Researcher: The target is an HPt domain-containing protein from Paracoccaceae: MTMVFEFRPSERIVIDTATLGDLFTRLGDRGAEDFVMETVEAISDTLAEVDGLLRKDRMDEIAPRAQRVSKLSAAIGLTSLARVSRDMGIAARRGDLVAYRAVWERLVRIGDRSLAQVWEVPGLSV

The starting minibinder is: SGVIIAIEFFLAVIAGLYLGIERYVNRRIEKAESPEEKEKLRAYLEKARKAAEKLYAEAMKIKEEEEAKQ

Backbone model:
């Protein structure tokens, strides 16, 4: 049973199954699985860069990372993440992300152990 | 506000990555040859779901607190 997240009144967070279907058709089962997991890892790596930039108050460098997350997310059908990442990139370029470092650090601290468990999928370890 | 956007980004990351992992693991469960492998994958997915739900709920609480300040 697929878990559904809601974070905006009019938007559910789902996977675009058409995008995933296209990947499996073009790449085969193993190729598509590898691509999805590589992409999830790249998203994770880019988020770690954003965390580092926020901790150093280098807000002007966040926009290209948000854009990268947006493109990576769209490639595997995570359309809600792609859209919010684009919005974050726009806000970062405008300086609207004078985000409170304490809020981000609180979020990261709360999820430090749990986030690692979400991202440690079988087959991702080298 | 920039704070709310940052929190929404974090929420979308949690949900998006979990949903991607869920789709991948469910496909592996479908193709697994042994009941033992299926059960390991289901247990792994359940653990990931609980972690994602906990993190999402905590982040939503922070978002609600910040919205109340607006």
């Amino acid at each position: 049973m697929t878990m559904v997240f809601e974070f905006r009144p009019s938007e559910r967070i789902v996977i675009d199954t058409a995008t995933l279907g296209d990947l499996f058709t073009r790449l085969g089962d193993r190729g598509a699985e590898d691509f999805v997991m590589e992409t999830v890892e790249a998203i994770s790596d880019t988020l770690a860069e954003v965390d580092g930039l926020l901790r150093k108050d280098r807000m002007d460098e966040i926009a290209p990372r948000a854009q990268r997350v947006s493109k990576l997310s769209a490639a595997i059908g995570l359309t809600s993440l792609a859209r919010v990442s684009r919005d974050m990139g726009i806000a970062a370029r405008r300086g609207d992300l004078v985000a409170y470092r304490a809020v981000w650090e609180r979020l990261v601290r709360i999820g430090d152990r749990s986030l690692a468990q979400v991202w440690e999928v079988p087959g991702l370890s080298v | 506000s920039g704070v709310i956007i940052a929190i929404e980004f974090f929420l979308a990351v949690i949900a998006g990555l979990y949903l991607g992992i869920e789709r991948y693991v469910n496909r592996r469960i479908e193709k697994a040859e042994s009941p033992e492998e299926k059960e390991k994958l289901r247990a792994y997915l359940e653990k990931a779901r609980k972690a994602a739900e906990k993190l999402y709920a905590e982040a939503m609480k922070i978002k609600e607190e910040e919205e109340a300040k607006q």

Modeller: Every structure and binding outcome here is computed, and none is measured.

Researcher: The first trial combines p.Phe10Trp, p.Gly20Lys and p.Glu58Asp in the binder. Its Phe10 rests against target Trp104 and Leu107, Gly20 grazes target Ile15 and Leu78, and Glu58 meets target Ile110. Is this a gain or a loss for binding?

Modeller: A predicted loss, so the starting design remains the current lead. No reliable bound arrangement emerges, and the three effects cannot be separated.

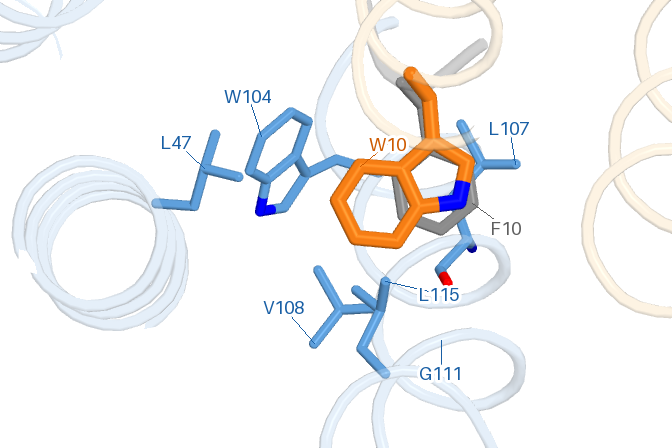
Binder p.Phe10Trp, with the old side chain gray, the new one orange and target residues, including Trp104 and Leu107, blue. The close-ups each come from a single predicted structure, whose polar contacts are dashed; the text counts only contacts that most of the models share.

Researcher: Binder Phe9 sits among target Leu47, Val69, Val84, Ser85, Met88 and Trp104. Say whether p.Phe9Val hurts or helps binding.

Modeller: It is predicted to hurt, leaving the binder's placement uncertain. In this design, valine may fill too little of that largely hydrophobic pocket.

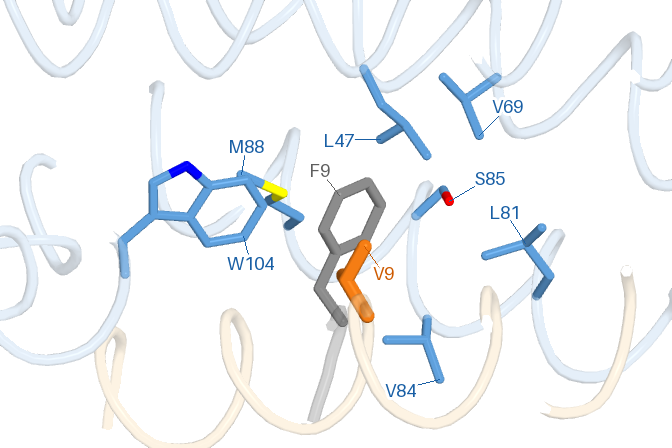
Binder p.Phe9Val among target Leu47, Val84, Met88 and Trp104.

Researcher: Binder Glu8 touches target Phe7 and forms a salt bridge with target Arg8. Ala15 meets target Phe5 and Ile13, and Ile21 meets target Trp119 and Val121. With p.Glu8Ala, p.Ala15Met and p.Ile21Lys, is binding tightened or loosened?

Modeller: Seemingly neither, as modelled, so none is kept. The salt bridge goes, Met15 retains target Ile13, and Lys21 retains target Trp119 while hydrogen bonding to the target's Glu120 backbone. Gains and losses may cancel.

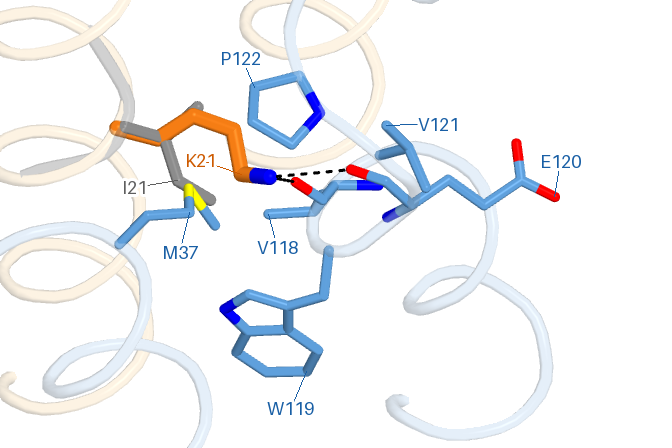
Binder p.Ile21Lys near target Trp119, Glu120 and Val121.

Researcher: Binder Phe9 occupies its pocket, Ile21 lies against target Trp119, and Glu58 against target Ile110. Would p.Phe9Ile, p.Ile21Asn and p.Glu58Met make it bind any differently from the current lead?

Modeller: Yes, far more weakly in the prediction, with no dependable complex. Reducing hydrophobic packing at two sites could explain it, though no replacement is isolated.

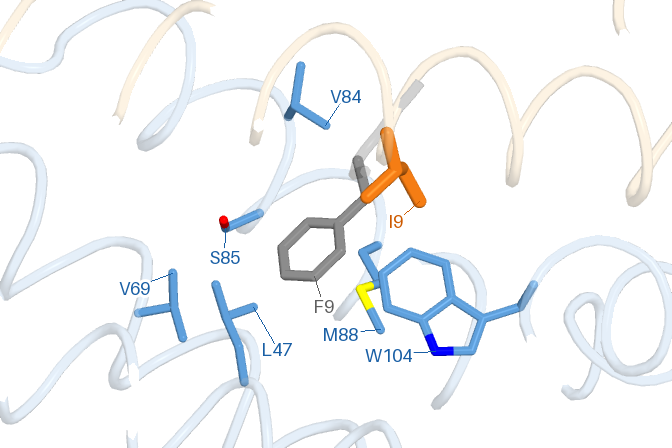
Binder p.Phe9Ile among target Leu47, Val69, Met88 and Trp104.

Researcher: Glu66, on the binder's second helix, only brushes target Val103. Estimate whether p.Glu66Ile improves, impairs or maintains binding.

Modeller: It likely impairs predicted binding severely. The docking becomes uncertain, and that faint contact does not explain why.

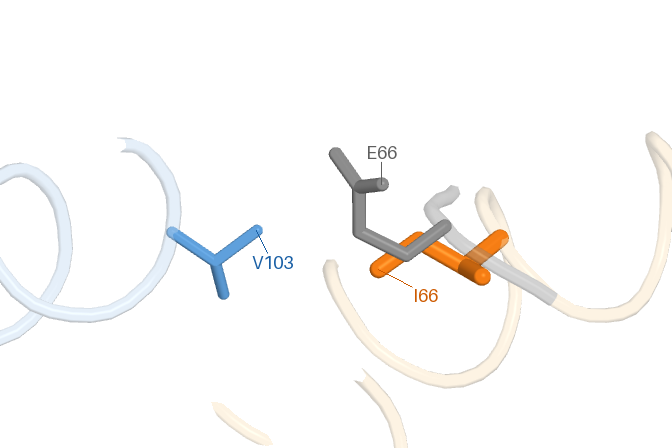
Binder p.Glu66Ile beside target Val103.

Researcher: Binder Glu8 pairs with target Arg8, both it and Leu11 touch target Phe7, and Glu22 grazes target Thr2. Are p.Glu8Asp, p.Leu11Glu and p.Glu22Val together a gain or a loss?

Modeller: A large predicted loss, without a trustworthy bound structure. Putting a charge against the target's Phe7 ring may be costly, but the other replacements could contribute.

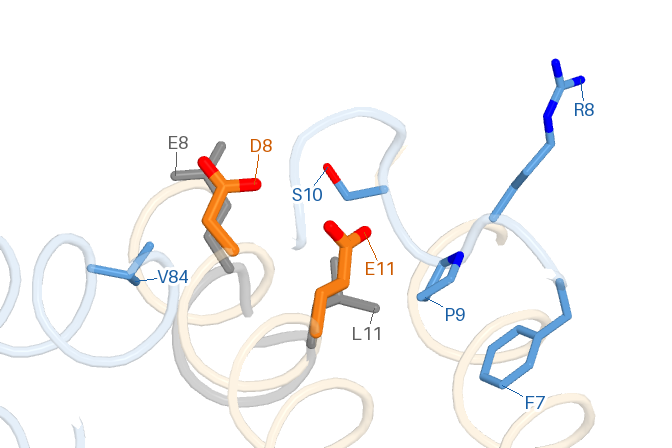
Binder p.Leu11Glu and p.Glu8Asp near target Phe7 and Arg8.

Researcher: Binder Glu65 forms a salt bridge with target Arg106. Does p.Glu65Lys hurt or help?

Modeller: It hurts computed binding greatly, and no clear placement remains. Lysine would bring a positive charge beside the arginine, so repulsion is a plausible cause.

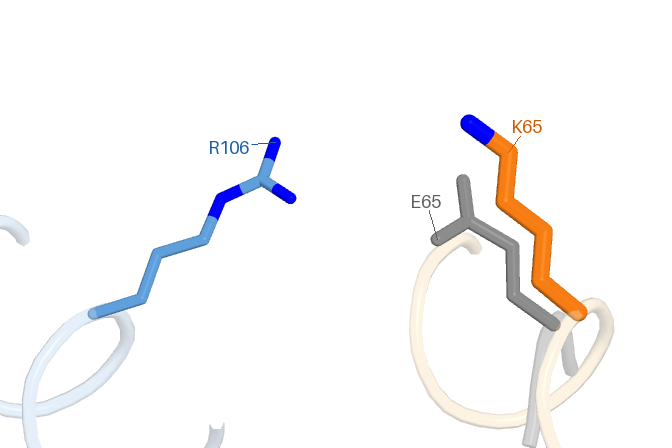
Binder p.Glu65Lys beside target Arg106.

Researcher: Binder Tyr18 lies against target Met3 and Phe5. Does p.Tyr18Trp tighten or loosen binding?

Modeller: Neither, by the look of the prediction. Trp18 meets target Phe7 instead, while binder Leu17 loses target Val40 and Ile43. The larger ring seems to rearrange packing without improving it.

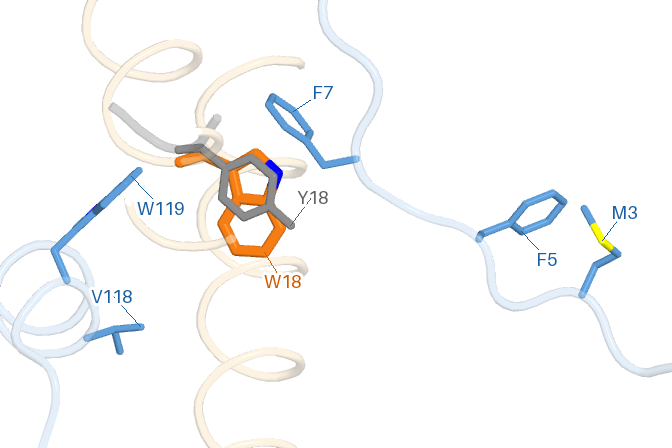
Binder p.Tyr18Trp near target Met3, Phe5 and Phe7.

Researcher: Binder Arg28 hydrogen bonds to the backbone of target Pro122. Would p.Arg28Met leave binding any different?

Modeller: Yes, it is predicted to be weaker, with the complex poorly defined. Methionine's side chain cannot donate that hydrogen bond, which may be the reason.

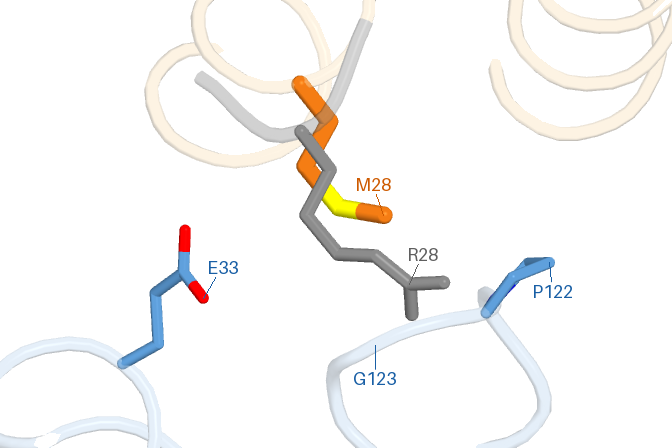
Binder p.Arg28Met near target Glu33, Pro122 and Gly123.

Researcher: Binder Ala59 just reaches target Leu107. Estimate whether p.Ala59Leu improves, impairs or maintains binding.

Modeller: It likely impairs modelled binding. Leucine may be too bulky here, though there is no reliable structure to show a clash.

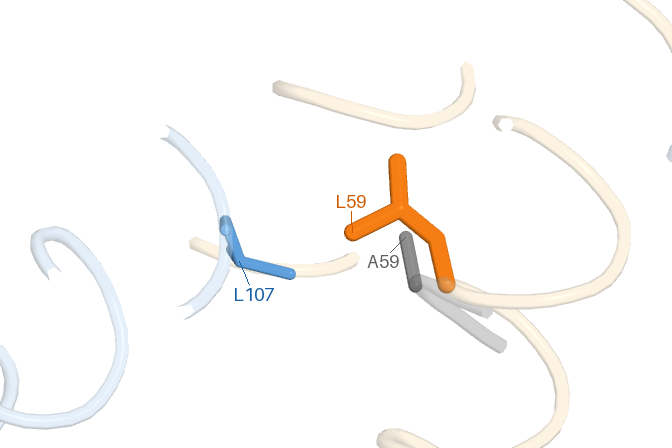
Binder p.Ala59Leu beside target Leu107.

Researcher: Arg23, on the binder's first helix, leans against target Ile15 and Leu20. Is p.Arg23Tyr a gain or a loss, in your view?

Modeller: A large predicted gain, and this becomes the current lead. Tyr23 contacts target Leu20, Phe24 and Val36, a hydrophobic patch that probably suits an aromatic ring better than a charged group. Elsewhere, binder Leu19 gains target Leu78, while binder Phe9 and Ala12 lose target Val84.

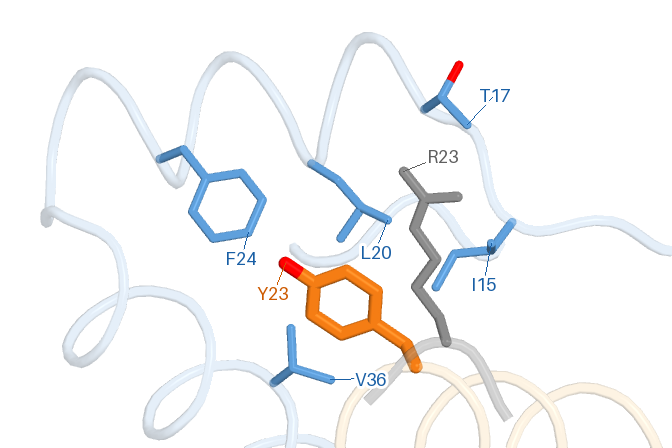
Binder p.Arg23Tyr among target Leu20, Phe24 and Val36.

Researcher: Binder Val3 now rests on target Val103. Say whether p.Val3Ala hurts or helps.

Modeller: Neither, as predicted, so valine stays. Ala3 only skims target Tyr100, suggesting that packing at this end of the helix contributes little.

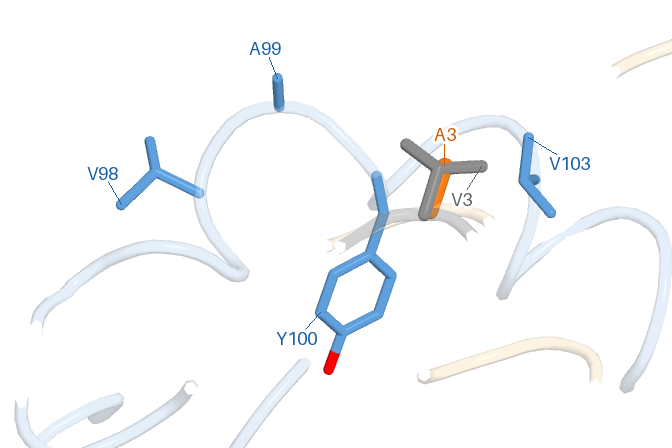
Binder p.Val3Ala near target Tyr100 and Val103.

Researcher: Binder Ala12 meets target Phe7 and Leu81. Arg27 touches target Phe24 and forms salt bridges with target Asp29 and Glu33, while Ala51 grazes target Ser114, Gln117 and Val118. With p.Ala12Ile, p.Arg27Lys and p.Ala51Glu, is binding tightened or loosened?

Modeller: Greatly loosened in the prediction, with no settled docking. Crowding at position 12, altered salt bridges or the added charge could each be responsible.

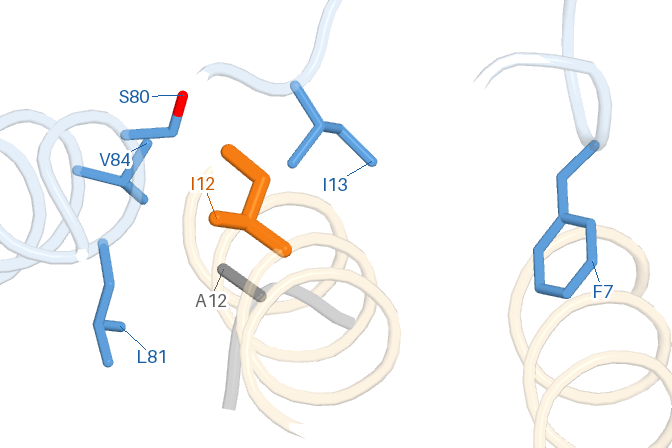
Binder p.Ala12Ile near target Phe7, Leu81 and Val84.

Researcher: Binder Ala6 brushes target Trp104, Gly20 scarcely reaches target Val36, Met37 and Val40, and Tyr24 contacts target Glu33 and Met37. Would p.Ala6Ile, p.Gly20Leu and p.Tyr24Met make it bind differently from the current lead?

Modeller: Yes, more strongly as modelled, and all three carry forward. The binder shifts position. Its Ile6 meets target Leu97, Tyr100 and Trp104, its Leu20 meets target Leu20 and Val36, and its Met24 meets target Phe24, Glu33, Val36 and Leu124. Binder Arg28 gains a salt bridge to target Glu33, while Glu8 loses its own to target Arg8. Filling hydrophobic gaps probably helps, but the credit belongs to the set.

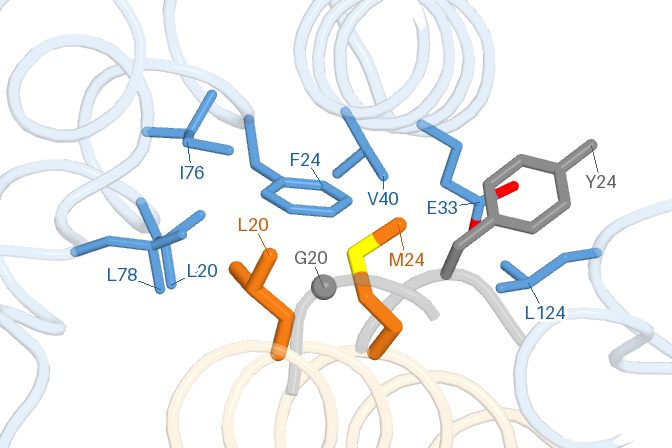
Binder p.Gly20Leu and p.Tyr24Met near target Leu20, Phe24, Glu33 and Leu124.

Researcher: Binder Glu65 still pairs with target Arg106. Estimate whether p.Glu65Thr improves, impairs or maintains binding.

Modeller: It likely maintains predicted binding, and is not kept. Thr65 makes no consistent target contact. The bridge seems dispensable here, which suggests that lysine's earlier penalty comes from reversing the charge.

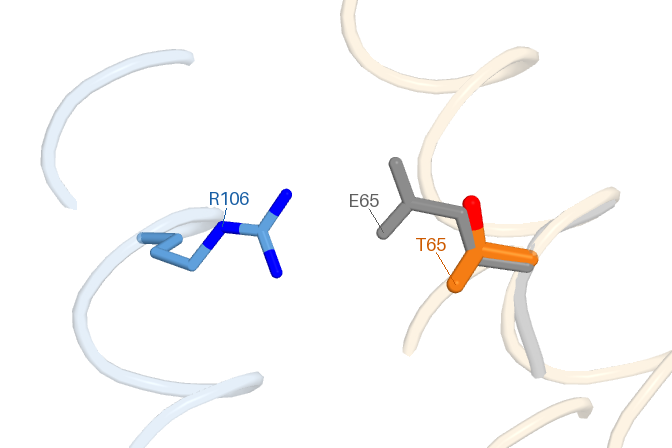
Binder p.Glu65Thr beside target Arg106.

Researcher: Binder Tyr23 touches target Met3, Thr17, Leu20 and Phe24, and hydrogen bonds to the target's Gly21 backbone. Is p.Tyr23Phe a gain or a loss?

Modeller: A wash in the prediction, so tyrosine stays. Phe23 keeps those packing partners without the hydrogen bond, implying that the ring matters more than the hydroxyl.

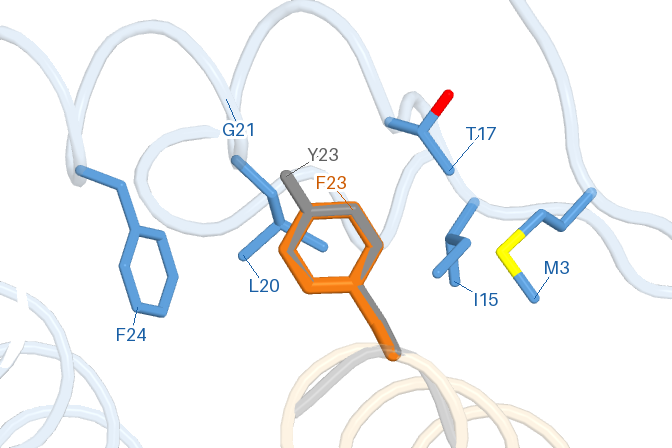
Binder p.Tyr23Phe near target Thr17, Leu20, Gly21 and Phe24.

Researcher: Binder Phe9 now sits among target Leu47, Val69, Leu81, Ser85 and Met88. Does p.Phe9Val hurt or help the current lead?

Modeller: It helps predicted binding and carries forward. Val9 contacts target Val84 and Met88, while binder Phe10, Ile14 and Leu17 gain target Gly111, Ile110 and Ser114, respectively. The same replacement sets the starting design back, so context matters. Perhaps, with the binder shifted and bulkier at positions 6 and 20, a smaller residue lets the helix settle closer.

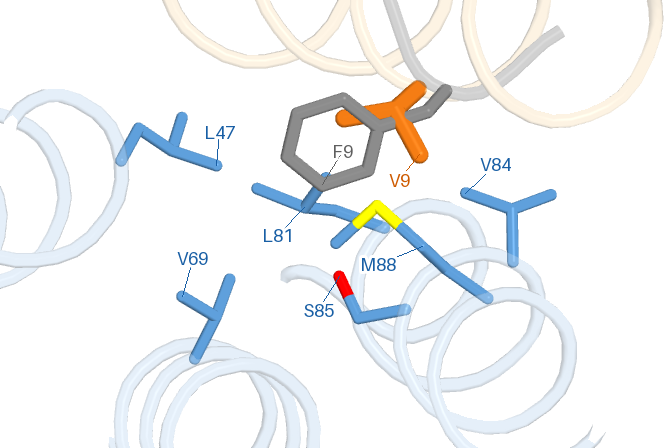
Binder p.Phe9Val among target Leu81, Val84 and Met88.

Researcher: Binder Phe10 meets target Trp104, Leu107, Val108 and Gly111, and Tyr23 retains its bond to target Gly21. Tyr44 lies along the target's Glu120 to Pro122 loop, hydrogen bonding to its backbone. Do p.Phe10Gln, p.Tyr23Phe and p.Tyr44Glu tighten or loosen binding?

Modeller: Seemingly neither, as computed, and the current lead stands. Gln10 touches target Leu107 and Ile110 and hydrogen bonds to the former's backbone. Phe23 keeps the ring's packing, while Glu44 retains only target Val121. The new bond may offset lost contacts.

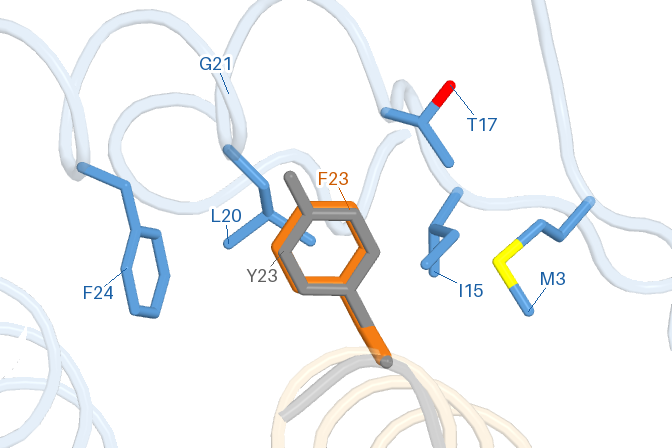
Binder p.Tyr23Phe beside target Thr17, Leu20 and Phe24.

Researcher: Binder Ile14 rests against target Ile110. Would p.Ile14Leu leave binding any different?

Modeller: Yes, it is expected to be weaker. Leu14 has no lasting target contact, binder Leu17 loses target Ser114 and Leu115, and binder Leu20 loses target Trp119. Leucine and isoleucine are the same size, so the fit probably depends on where the side chain branches.

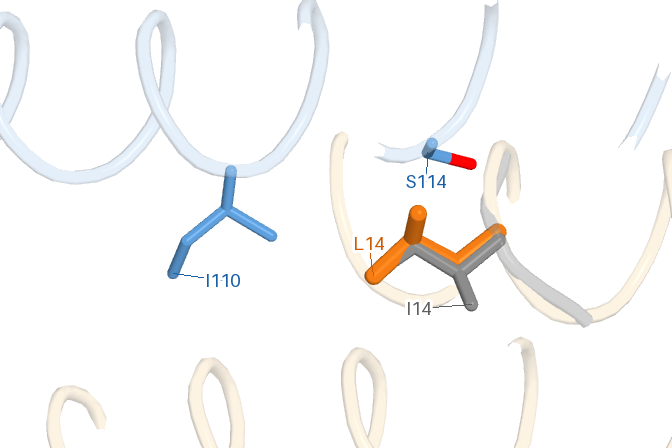
Binder p.Ile14Leu near target Ile110 and Ser114.

Researcher: Which design is best overall?

Modeller: The one carrying p.Ala6Ile, p.Phe9Val, p.Gly20Leu, p.Arg23Tyr and p.Tyr24Met. It has a confidently modelled interface and is predicted to bind far better than the start.

Its sequence is: SGVIIIIEVFLAVIAGLYLLIEYMVNRRIEKAESPEEKEKLRAYLEKARKAAEKLYAEAMKIKEEEEAKQ

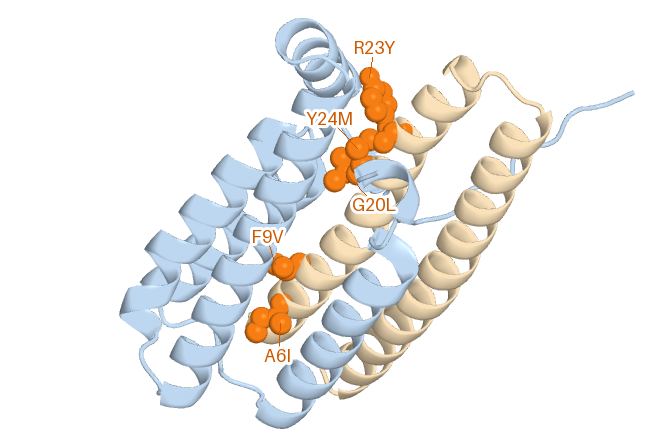
The whole final complex, with the target pale blue, the binder pale orange and side chains that differ from the start as orange spheres.

Researcher: What does this target want from a binder?

Modeller: The predictions favor a long hydrophobic face on the first helix. The clearest preference is an aromatic ring at binder position 23, against target Leu20 and Phe24, with the hydroxyl optional. Binder Ile6, Leu20 and Met24 are favored as a group, and in their company valine beats phenylalanine at position 9. Position 14 prefers isoleucine to leucine beside target Ile110.

Around that face, the favored design places binder Arg27, Arg28 and Lys31 by target Asp29 and Glu33, and binder Glu58 and Glu65 by target Arg113 and Arg106. Positions 3 and 65 tolerate alanine and threonine, respectively. Judging from the starting design, the predictions disfavor a positive charge facing target Arg106, along with methionine at binder position 28, leucine at 59 and isoleucine at 66, so added hydrophobic bulk is favored only where it fits.